# Nanobody mutations against 6-carboxy-5,6,7,8-tetrahydropterin synthase

Our target is a bacterial 6-carboxy-5,6,7,8-tetrahydropterin synthase.

Here is its sequence: MLLRKEFTFDAAHNLVEYHGKCERLHGHTYKLAVTLKGIPDKEGMIIDFCEVSSLVREKVVSKLDHAYLNDIVPQPTAEYIARWVWEQVEEPLRRPNCTLWSVEVWETATSCAVLTAEDFDRA

And here is our starting nanobody, numbered straight along the chain: QLQLVESGGGLVQAGGSMRLSCAASGSYSLNSMGWHRQAPGKQRELVAAIRLFSTKYDDSVKGRFTISRDNTKNTVYLQMNSLKVEDTAVYYCARLLLSGGRAAYWGQGTQVTVSS

Predicted structure:
């Protein structure tokens, strides 16, 4: 069974413009989705949503919201933001009955990166 | 095939310092690597991990040990300062999975002995 919680944050990053344009500040309203895979416990919960919200807000949203992402995530692409988020929350969210399944980072309403538990590092 | 070869272990006095090296052969990234140790009669435990954007340390070594990597030499390091007798163990380099903190590959290990 999958459990999904969504968050938003506003952040900016610099893009190195090619074709002779100046470097510019680029801001987005990001959507973040954190998905856990697990089996309900004795109380019928995979994990408490309030606990997920508190952990993700403390570890991720509080650091990224209203931030200049280049200072936090080197090369702050949606893909690398998703990897950074994964690395912040995977262990804190781990329980005997559930694990982190995916992290989604939406840079726009139609464009996202999805990192899943089945992904692995490449050279 | 991935091979992990540890070096730099040996005998050191308490309060001393030592740097372990782990050379990785093959075309694998160092984006998820760890150092584990196994003391006599104990289970192997994670000491430090280095990932693409983060590092983690066991509480017993925090502030004394530093994990780092050099991608140009395909090598991961463990700098161990203020060594204690209880740090005596076989130290293993490992490639870690993305989820669960489990090792996919192990090196052969290098002995570290801290004398009083």
């Amino acid at each position: 069974m999958l459990l999904r919680k969504e968050f938003t944050f506003d952040a900016a990053h610099n893009l190195v413009e090619y074709h002779g344009k100046c470097e510019r500040l680029h801001g987005h309203t990001y959507k973040l989705a954190v998905t856990l895979k697990g089996i309900p416990d004795k109380e019928g919960m995979i994990i408490d949503f309030c606990e997920v919200s508190s952990l993700v807000r403390e570890k991720v949203v509080s650091k990224l919201d209203h931030a200049y992402l280049n200072d936090i995530v080197p090369q702050p692409t949606a893909e690398y933001i998703a990897r950074w988020v994964w690395e912040q929350v995977e262990e804190p969210l781990r329980r005997p009955n559930c694990t982190l399944w995916s992290v989604e980072v939406w840079e726009t309403a139609t464009s996202c990166a999805v990192l899943t538990a089945e992904d692995f590092d490449r050279a | 095939q991935l091979q992990l070869v540890e070096s730099g272990g040996g005998l050191v006095q308490a309060g001393g310092s030592m740097r372990l090296s782990c050379a990785a052969s093959g075309s694998y990234s160092l984006n998820s690597m760890g150092w584990h140790r196994q003391a006599p009669g104990k289970q192997r435990e994670l000491v430090a991990a280095i990932r693409l954007f983060s590092t983690k340390y066991d509480d017993s070594v925090k502030g004394r040990f530093t994990i780092s990597r050099d991608n140009t030499k395909n090598t991961v390091y463990l700098q161990m300062n203020s060594l204690k007798v209880e740090d005596t163990a076989v130290y293993y380099c490992a490639r870690l999975l993305l989820s669960g903190g489990r090792a996919a590959y192990w090196g052969q290990g290098t002995q570290v002995t801290v004398s009083s």

Every structure and binding outcome we discuss is a computed prediction, not a measurement.

## 1. Leu52 to Trp

We begin in the binder's CDR2 loop, with Leu52 to Trp. The leucine rests against the target's Tyr80 and Arg83, and makes a backbone hydrogen bond to Glu87. Relative to the starting design, our current lead, this candidate probably binds about the same.

Tryptophan keeps the backbone bond and the Arg83 contact, but leaves Tyr80 and touches the target's Glu87, Leu115 and Phe120. Contacts come and go elsewhere too, so gains and losses may cancel. We keep leucine.

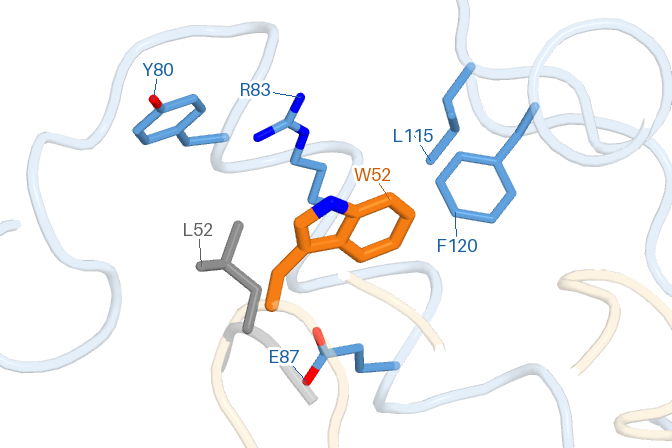
Leu52 to Trp, with the old side chain in gray, the new one in orange, and target residues Tyr80, Arg83, Glu87, Leu115 and Phe120 in blue. Here and below, any dashes link polar atoms that lie close in one sampled model; the text counts only contacts that most of the models share.

## 2. Leu98 to Arg

Now to CDR3, and Leu98 to Arg. This leucine lies against the target's Arg83 and Trp86, with a backbone hydrogen bond to Trp86. The arginine variant should, by prediction, bind far less tightly than the current lead.

No reliable bound arrangement emerges, so we have no new contacts to inspect. Plausibly, a positive charge is unwelcome on a greasy patch beside the target's own arginine. Leucine stays.

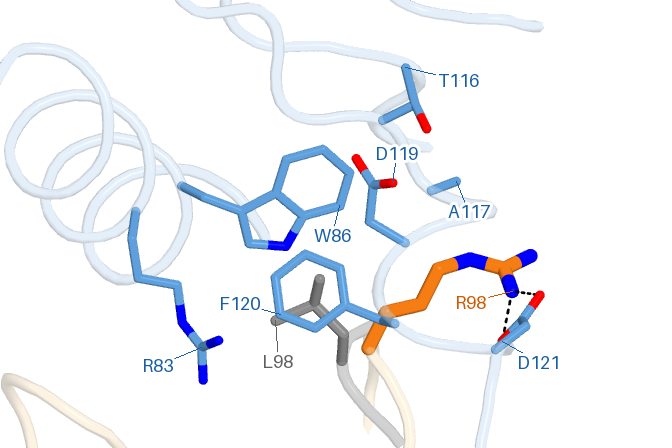
Leu98 to Arg, with target residues including Arg83, Trp86, Ala117 and Phe120.

## 3. Ser32 to Asn

In CDR1 we have Ser32 to Asn, replacing a serine that only grazes the target's Asp121. After this mutation, the modelled binder likely binds much as before.

Asparagine does form a hydrogen bond to the target's Arg83. But polar groups must give up water to pair with each other, which may leave little net gain. We stay with serine.

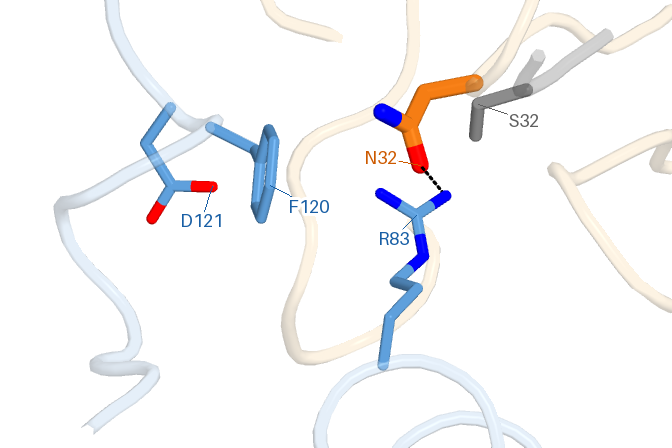
Ser32 to Asn, beside the target's Arg83, Phe120 and Asp121.

## 4. Gly100 to Thr

Next is Gly100 to Thr in CDR3, where glycine makes a backbone hydrogen bond to the target's Glu90. Given this mutation, the candidate is expected to fall short of the current lead in binding.

The backbone bond switches to the target's Arg94. New polar contacts appear elsewhere, but the binder's Leu98 loses its packing against Arg83 and Trp86. A branched residue may reshape the loop at that leucine's expense, and we keep glycine.

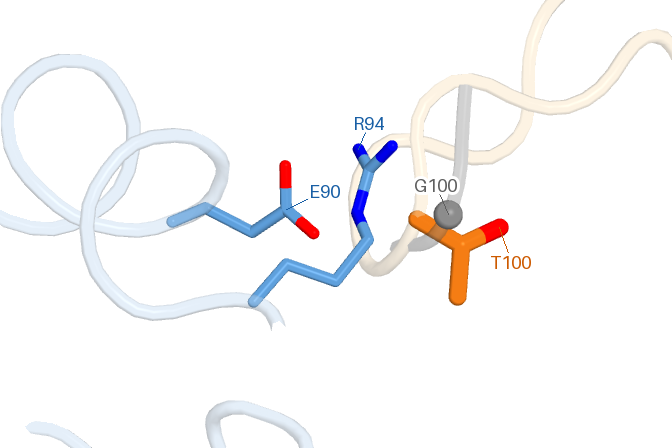
Gly100 to Thr, with the target's Glu90 and Arg94.

## 5. Ser29 to Thr

Ser29 to Thr adds a methyl group in CDR1, where the serine just brushes Asp121, Arg122 and Ala123 at the end of the target chain. With threonine, the binder is expected to bind about as tightly.

The new residue has no lasting contact with the target, which suggests those light touches are worth little. The lead is unchanged.

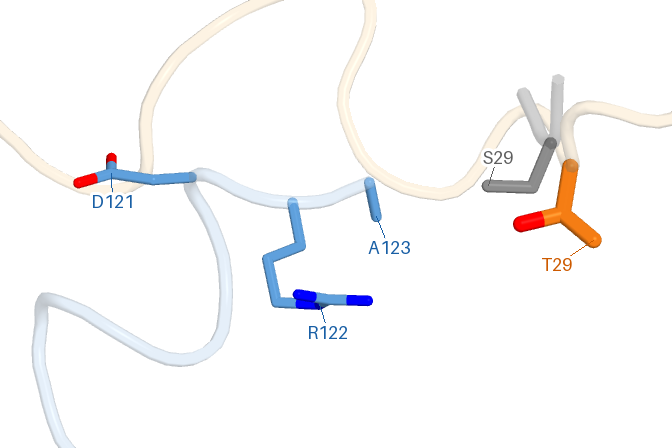
Ser29 to Thr, near the target's Asp121, Arg122 and Ala123.

## 6. Ser54 to Ala

Ser54 to Ala removes a hydroxyl from CDR2. The serine hydrogen-bonds to the target's Glu87 through both backbone and side chain. With alanine in place, the binder is predicted to track the current lead closely.

The backbone bond survives and the side-chain bond goes. Apparently the hydroxyl is dispensable, perhaps because water can take its place. With nothing gained, serine remains.

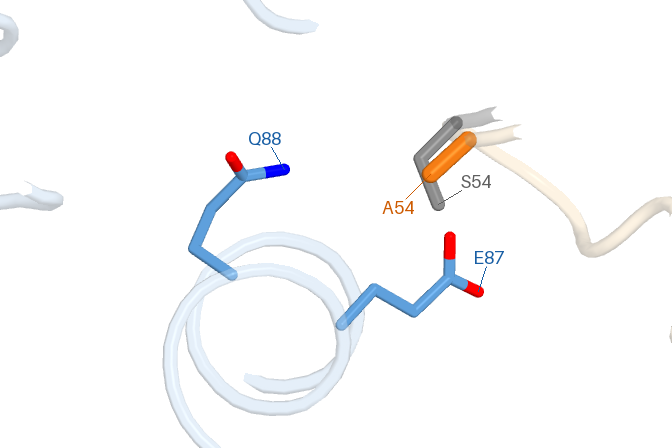
Ser54 to Ala, alongside the target's Glu87 and Gln88.

## 7. Gly100 to Ser

We return to CDR3 for Gly100 to Ser, again replacing the glycine whose backbone bonds to the target's Glu90. Relative to the current lead, this candidate is predicted to bind worse.

As with threonine, the bond moves to the target's Arg94. The binder's Ser99 picks up Trp86, Ala117 and Asp121, but its Leu98 lets go of Trp86, and its Asn31 loses a backbone bond to Arg83. Both substitutions disturb Leu98, so that may be their shared cost. Glycine stays.

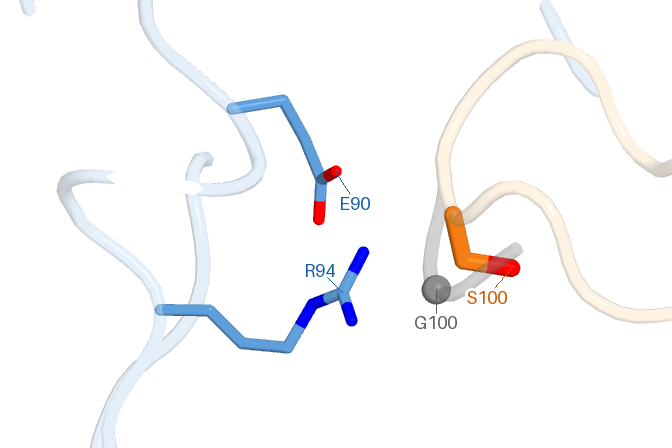
Gly100 to Ser, with the target's Glu90 and Arg94.

## 8. Leu30 to Trp

Consider Leu30 to Trp, in CDR1. The leucine has no consistent contact with the target. In the prediction, the tryptophan variant should bind more tightly than the current lead.

Its broad ring system lies against the target's Glu79, Tyr80, Arg83 and Phe120, and its backbone bonds to Arg83. The binder's Asn31 gives up its bond to Arg83, while its Ser32, Arg95 and Leu98 gain hydrogen bonds to Arg83, Phe120 and Asp121, respectively. The likely explanation is that tryptophan covers surface leucine leaves unused and helps seat the neighboring residues. We carry Trp30 forward.

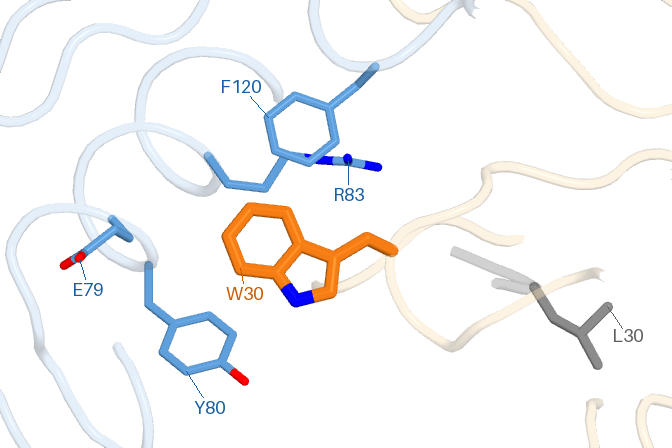
Leu30 to Trp, with the old binder laid onto the new pose and the target's Glu79, Tyr80, Arg83 and Phe120 drawn.

## 9. Tyr28 to Ile

Nearby in CDR1 comes Tyr28 to Ile. The tyrosine makes only glancing contact with the target's Phe120. After this mutation, the modelled binder likely binds tighter.

Yet isoleucine has no steady partner on the target. The binder's Phe53 even loses Pro74, and its Ser54 loses its bonds to Glu87. The contacts don't explain this gain, though a change in loop shape is possible. Ile28 joins Trp30 in the lead.

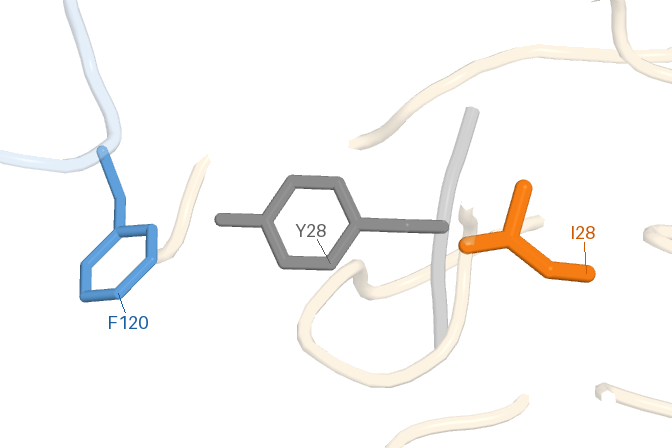
Tyr28 to Ile, with the target's Phe120.

## 10. Ser32 to Arg

Now take Ser32 to Arg. In the current lead, this serine hydrogen-bonds to the target's Arg83. Given arginine, the candidate is expected to fall far short of the lead in binding.

The binder can no longer be placed on the target with confidence. Since asparagine is tolerated here in the starting design, the trouble is probably arginine's length, its positive charge next to Arg83, or both. We keep serine.

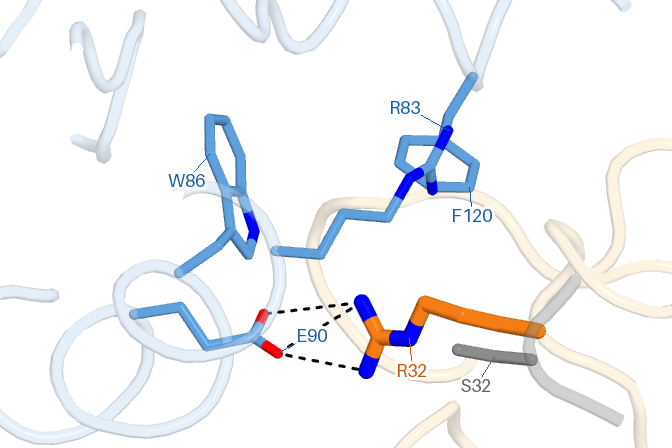
Ser32 to Arg, among the target's Arg83, Trp86, Glu90 and Phe120.

## 11. Leu96 to Ile

Leu96 to Ile moves a side-chain branch closer to the backbone in CDR3. The leucine makes no persistent contact with the target. With isoleucine, the binder is expected to bind more tightly.

Isoleucine doesn't engage the target either. Next door, however, the binder's Arg95 now presses against Asp121 and forms a salt bridge with it, and its Phe53 regains Pro74. The benefit looks indirect, perhaps through better positioning of Arg95. We add Ile96 to the lead.

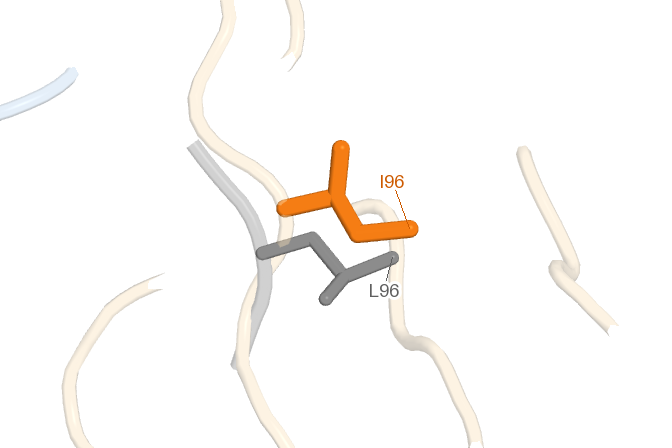
Leu96 to Ile, with no target residue close enough to be drawn.

## 12. Trp30 to Tyr

Trp30 to Tyr exchanges one aromatic for another. Tryptophan touches the target's Glu79, Tyr80, Arg83 and Phe120, with a backbone bond to Arg83. As long as it carries tyrosine here, the binder is predicted to underperform the current lead.

Tyrosine holds on to Tyr80, Phe120 and the backbone bond, but no longer lies against Glu79 or Arg83. The binder's Leu98 also comes off Arg83, and its Arg51 loses a salt bridge to Glu87. The smaller ring seems unable to span the patch, so tryptophan stays.

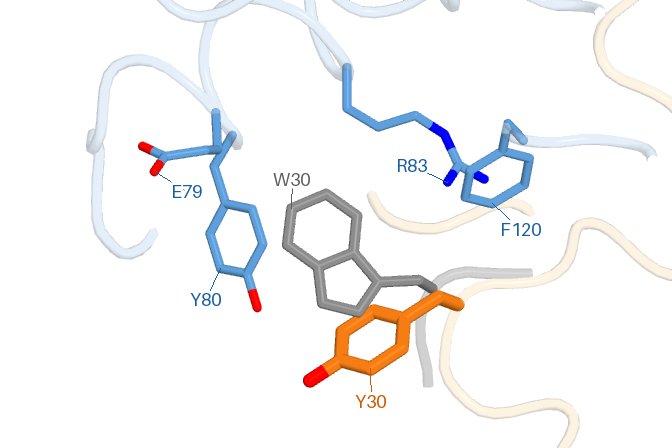
Trp30 to Tyr, with the target's Glu79, Tyr80, Arg83 and Phe120.

## 13. Leu52 to Glu

Back in CDR2, we have Leu52 to Glu. Recall that leucine sits against the target's Tyr80 and Arg83, with a backbone bond to Glu87. Relative to the current lead, this candidate is predicted to bind far worse.

Glutamate keeps those same contacts, but forms no salt bridge with Arg83. Elsewhere, the binder's Arg51 and Arg95 lose their salt bridges, and its Leu98 slips off Arg83. Leucine and tryptophan both suit this spot, so the likely cost is partly burying a negative charge near Glu87. We keep leucine.

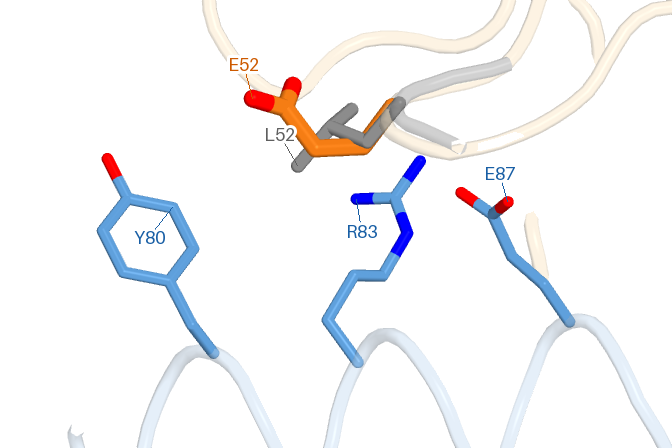
Leu52 to Glu, beside the target's Tyr80, Arg83 and Glu87.

## 14. Gly100 to Ala

What about Gly100 to Ala? In the current lead, this glycine's backbone bonds to the target's Arg94. The alanine variant should, as modelled, bind about as well as the lead.

Alanine keeps that bond and also leans on Arg94, leaving the binder's Leu98 undisturbed. A methyl group may be easier to accommodate than serine or threonine, but those candidates come from a different lead, so the comparison is imperfect. Glycine remains.

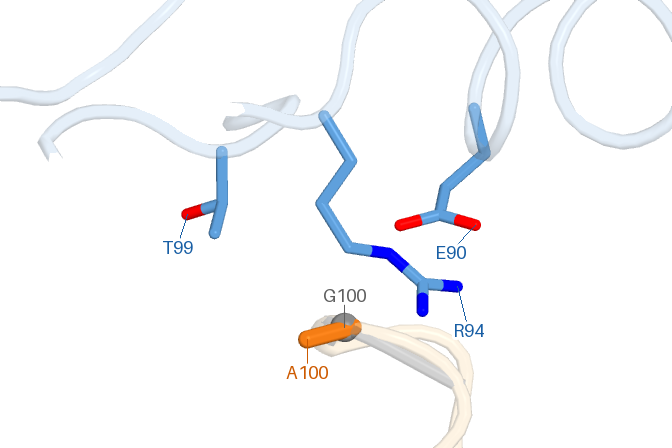
Gly100 to Ala, with the target's Glu90, Arg94 and Thr99.

## 15. Arg95 to Ser

Also in CDR3 is Arg95 to Ser. The arginine lies against the target's Asp121, forms a salt bridge with it, and hydrogen-bonds to the backbone of Phe120 and Ala123. After this mutation, the modelled binder likely binds much more loosely.

Serine makes no lasting contact. The binder's Leu98 also loses Ala117, and its Gly100 loses the bond to Arg94. Arginine's reach and charge appear to secure the target's acidic tail, so we retain it.

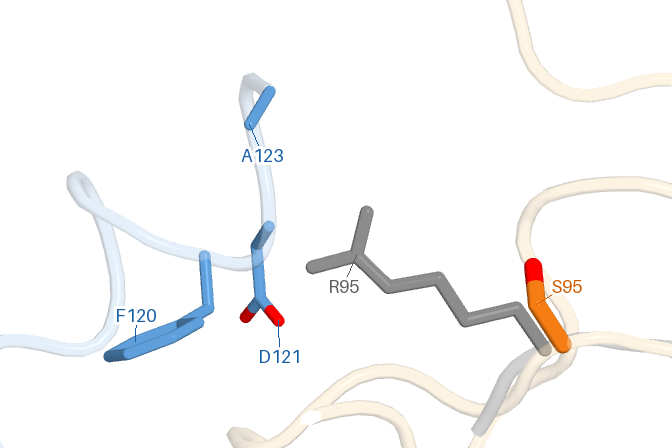
Arg95 to Ser, with the target's Phe120, Asp121 and Ala123.

## 16. Leu98 to Arg

Here is Leu98 to Arg again, this time in the updated lead. Leucine now nestles among the target's Arg83, Trp86, Leu115, Ala117 and Phe120, with backbone bonds to Trp86 and Asp121. Given arginine, the candidate is expected to bind far less well than the current lead.

Once more, there is no trustworthy bound structure. Seeing this in both backgrounds suggests that the largely hydrophobic pocket accommodates a long, charged side chain poorly. Leucine stays.

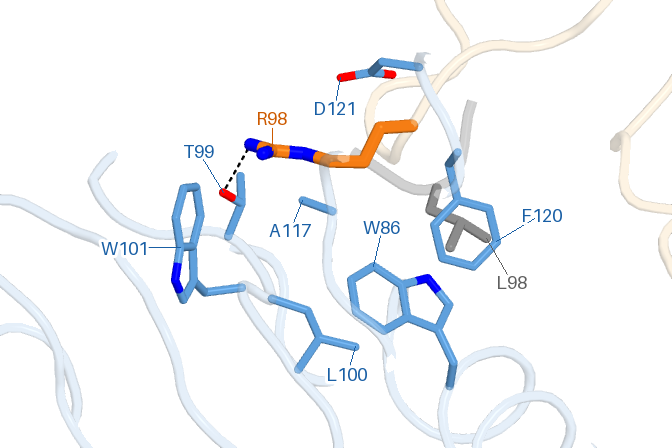
Leu98 to Arg, with target residues including Trp86, Trp101, Ala117 and Phe120.

## 17. Leu98 to Trp

Leu98 to Trp replaces the same leucine, among the same target residues, with an aromatic. With tryptophan, the binder is expected to bind far less tightly.

The ring touches all of leucine's partners, and the backbone bond to Asp121 holds. But the backbone bond to Trp86 goes, as does the salt bridge from the binder's Arg51 to Glu87. New contacts from the binder's Ser54 and Tyr105 apparently don't compensate. Tryptophan may simply be too bulky for the loop to settle, and we keep leucine.

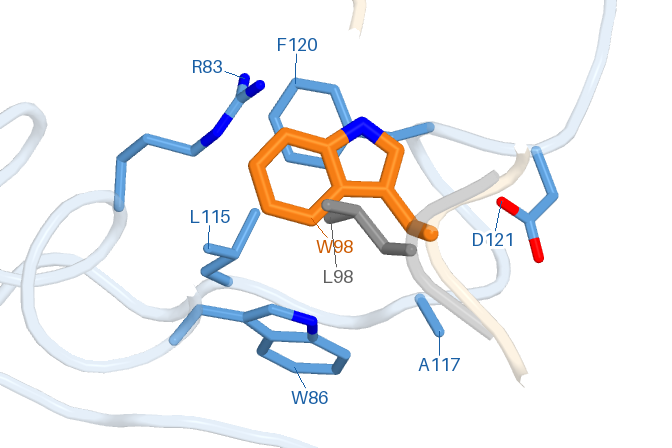
Leu98 to Trp, among the target's Arg83, Trp86, Leu115, Ala117, Phe120 and Asp121.

## What this target wants

The best design combines Tyr28 to Ile, Leu30 to Trp and Leu96 to Ile. It is predicted to bind far better than the start, with a confidently modelled interface.

Here is its sequence: QLQLVESGGGLVQAGGSMRLSCAASGSISWNSMGWHRQAPGKQRELVAAIRLFSTKYDDSVKGRFTISRDNTKNTVYLQMNSLKVEDTAVYYCARILLSGGRAAYWGQGTQVTVSS

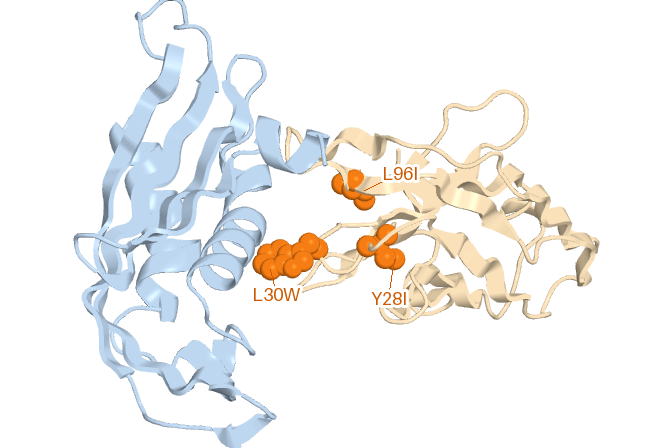
The whole final complex, with the target in pale blue, the binder in pale orange, and side chains that differ from the start as orange spheres.

The predictions favor hydrophobic side chains of well-matched size around the target's Tyr80, Arg83, Trp86 and Phe120. On the binder, that means tryptophan at 30, a nonpolar residue at 52, and leucine at 98. The binder's Phe53 extends this surface toward Val73, Pro74 and Trp84, though no candidate tests it.

Around that core, they favor positive charges facing the target's acids. The clearest case is the binder's Arg95 at Asp121, while its Arg51 at Glu87 and Lys56 at Glu91 follow the pattern but are untested. They also favor a small polar residue at binder position 32, glycine or alanine at 100, and isoleucine at 28 and 96, where any benefit seems indirect. Positions 29 and 54 tolerate the small changes tried.

What the predictions steer us away from in the binder is arginine at 32 or 98, glutamate at 52, tryptophan at 98, serine or threonine at 100, and shrinking Trp30 or Arg95.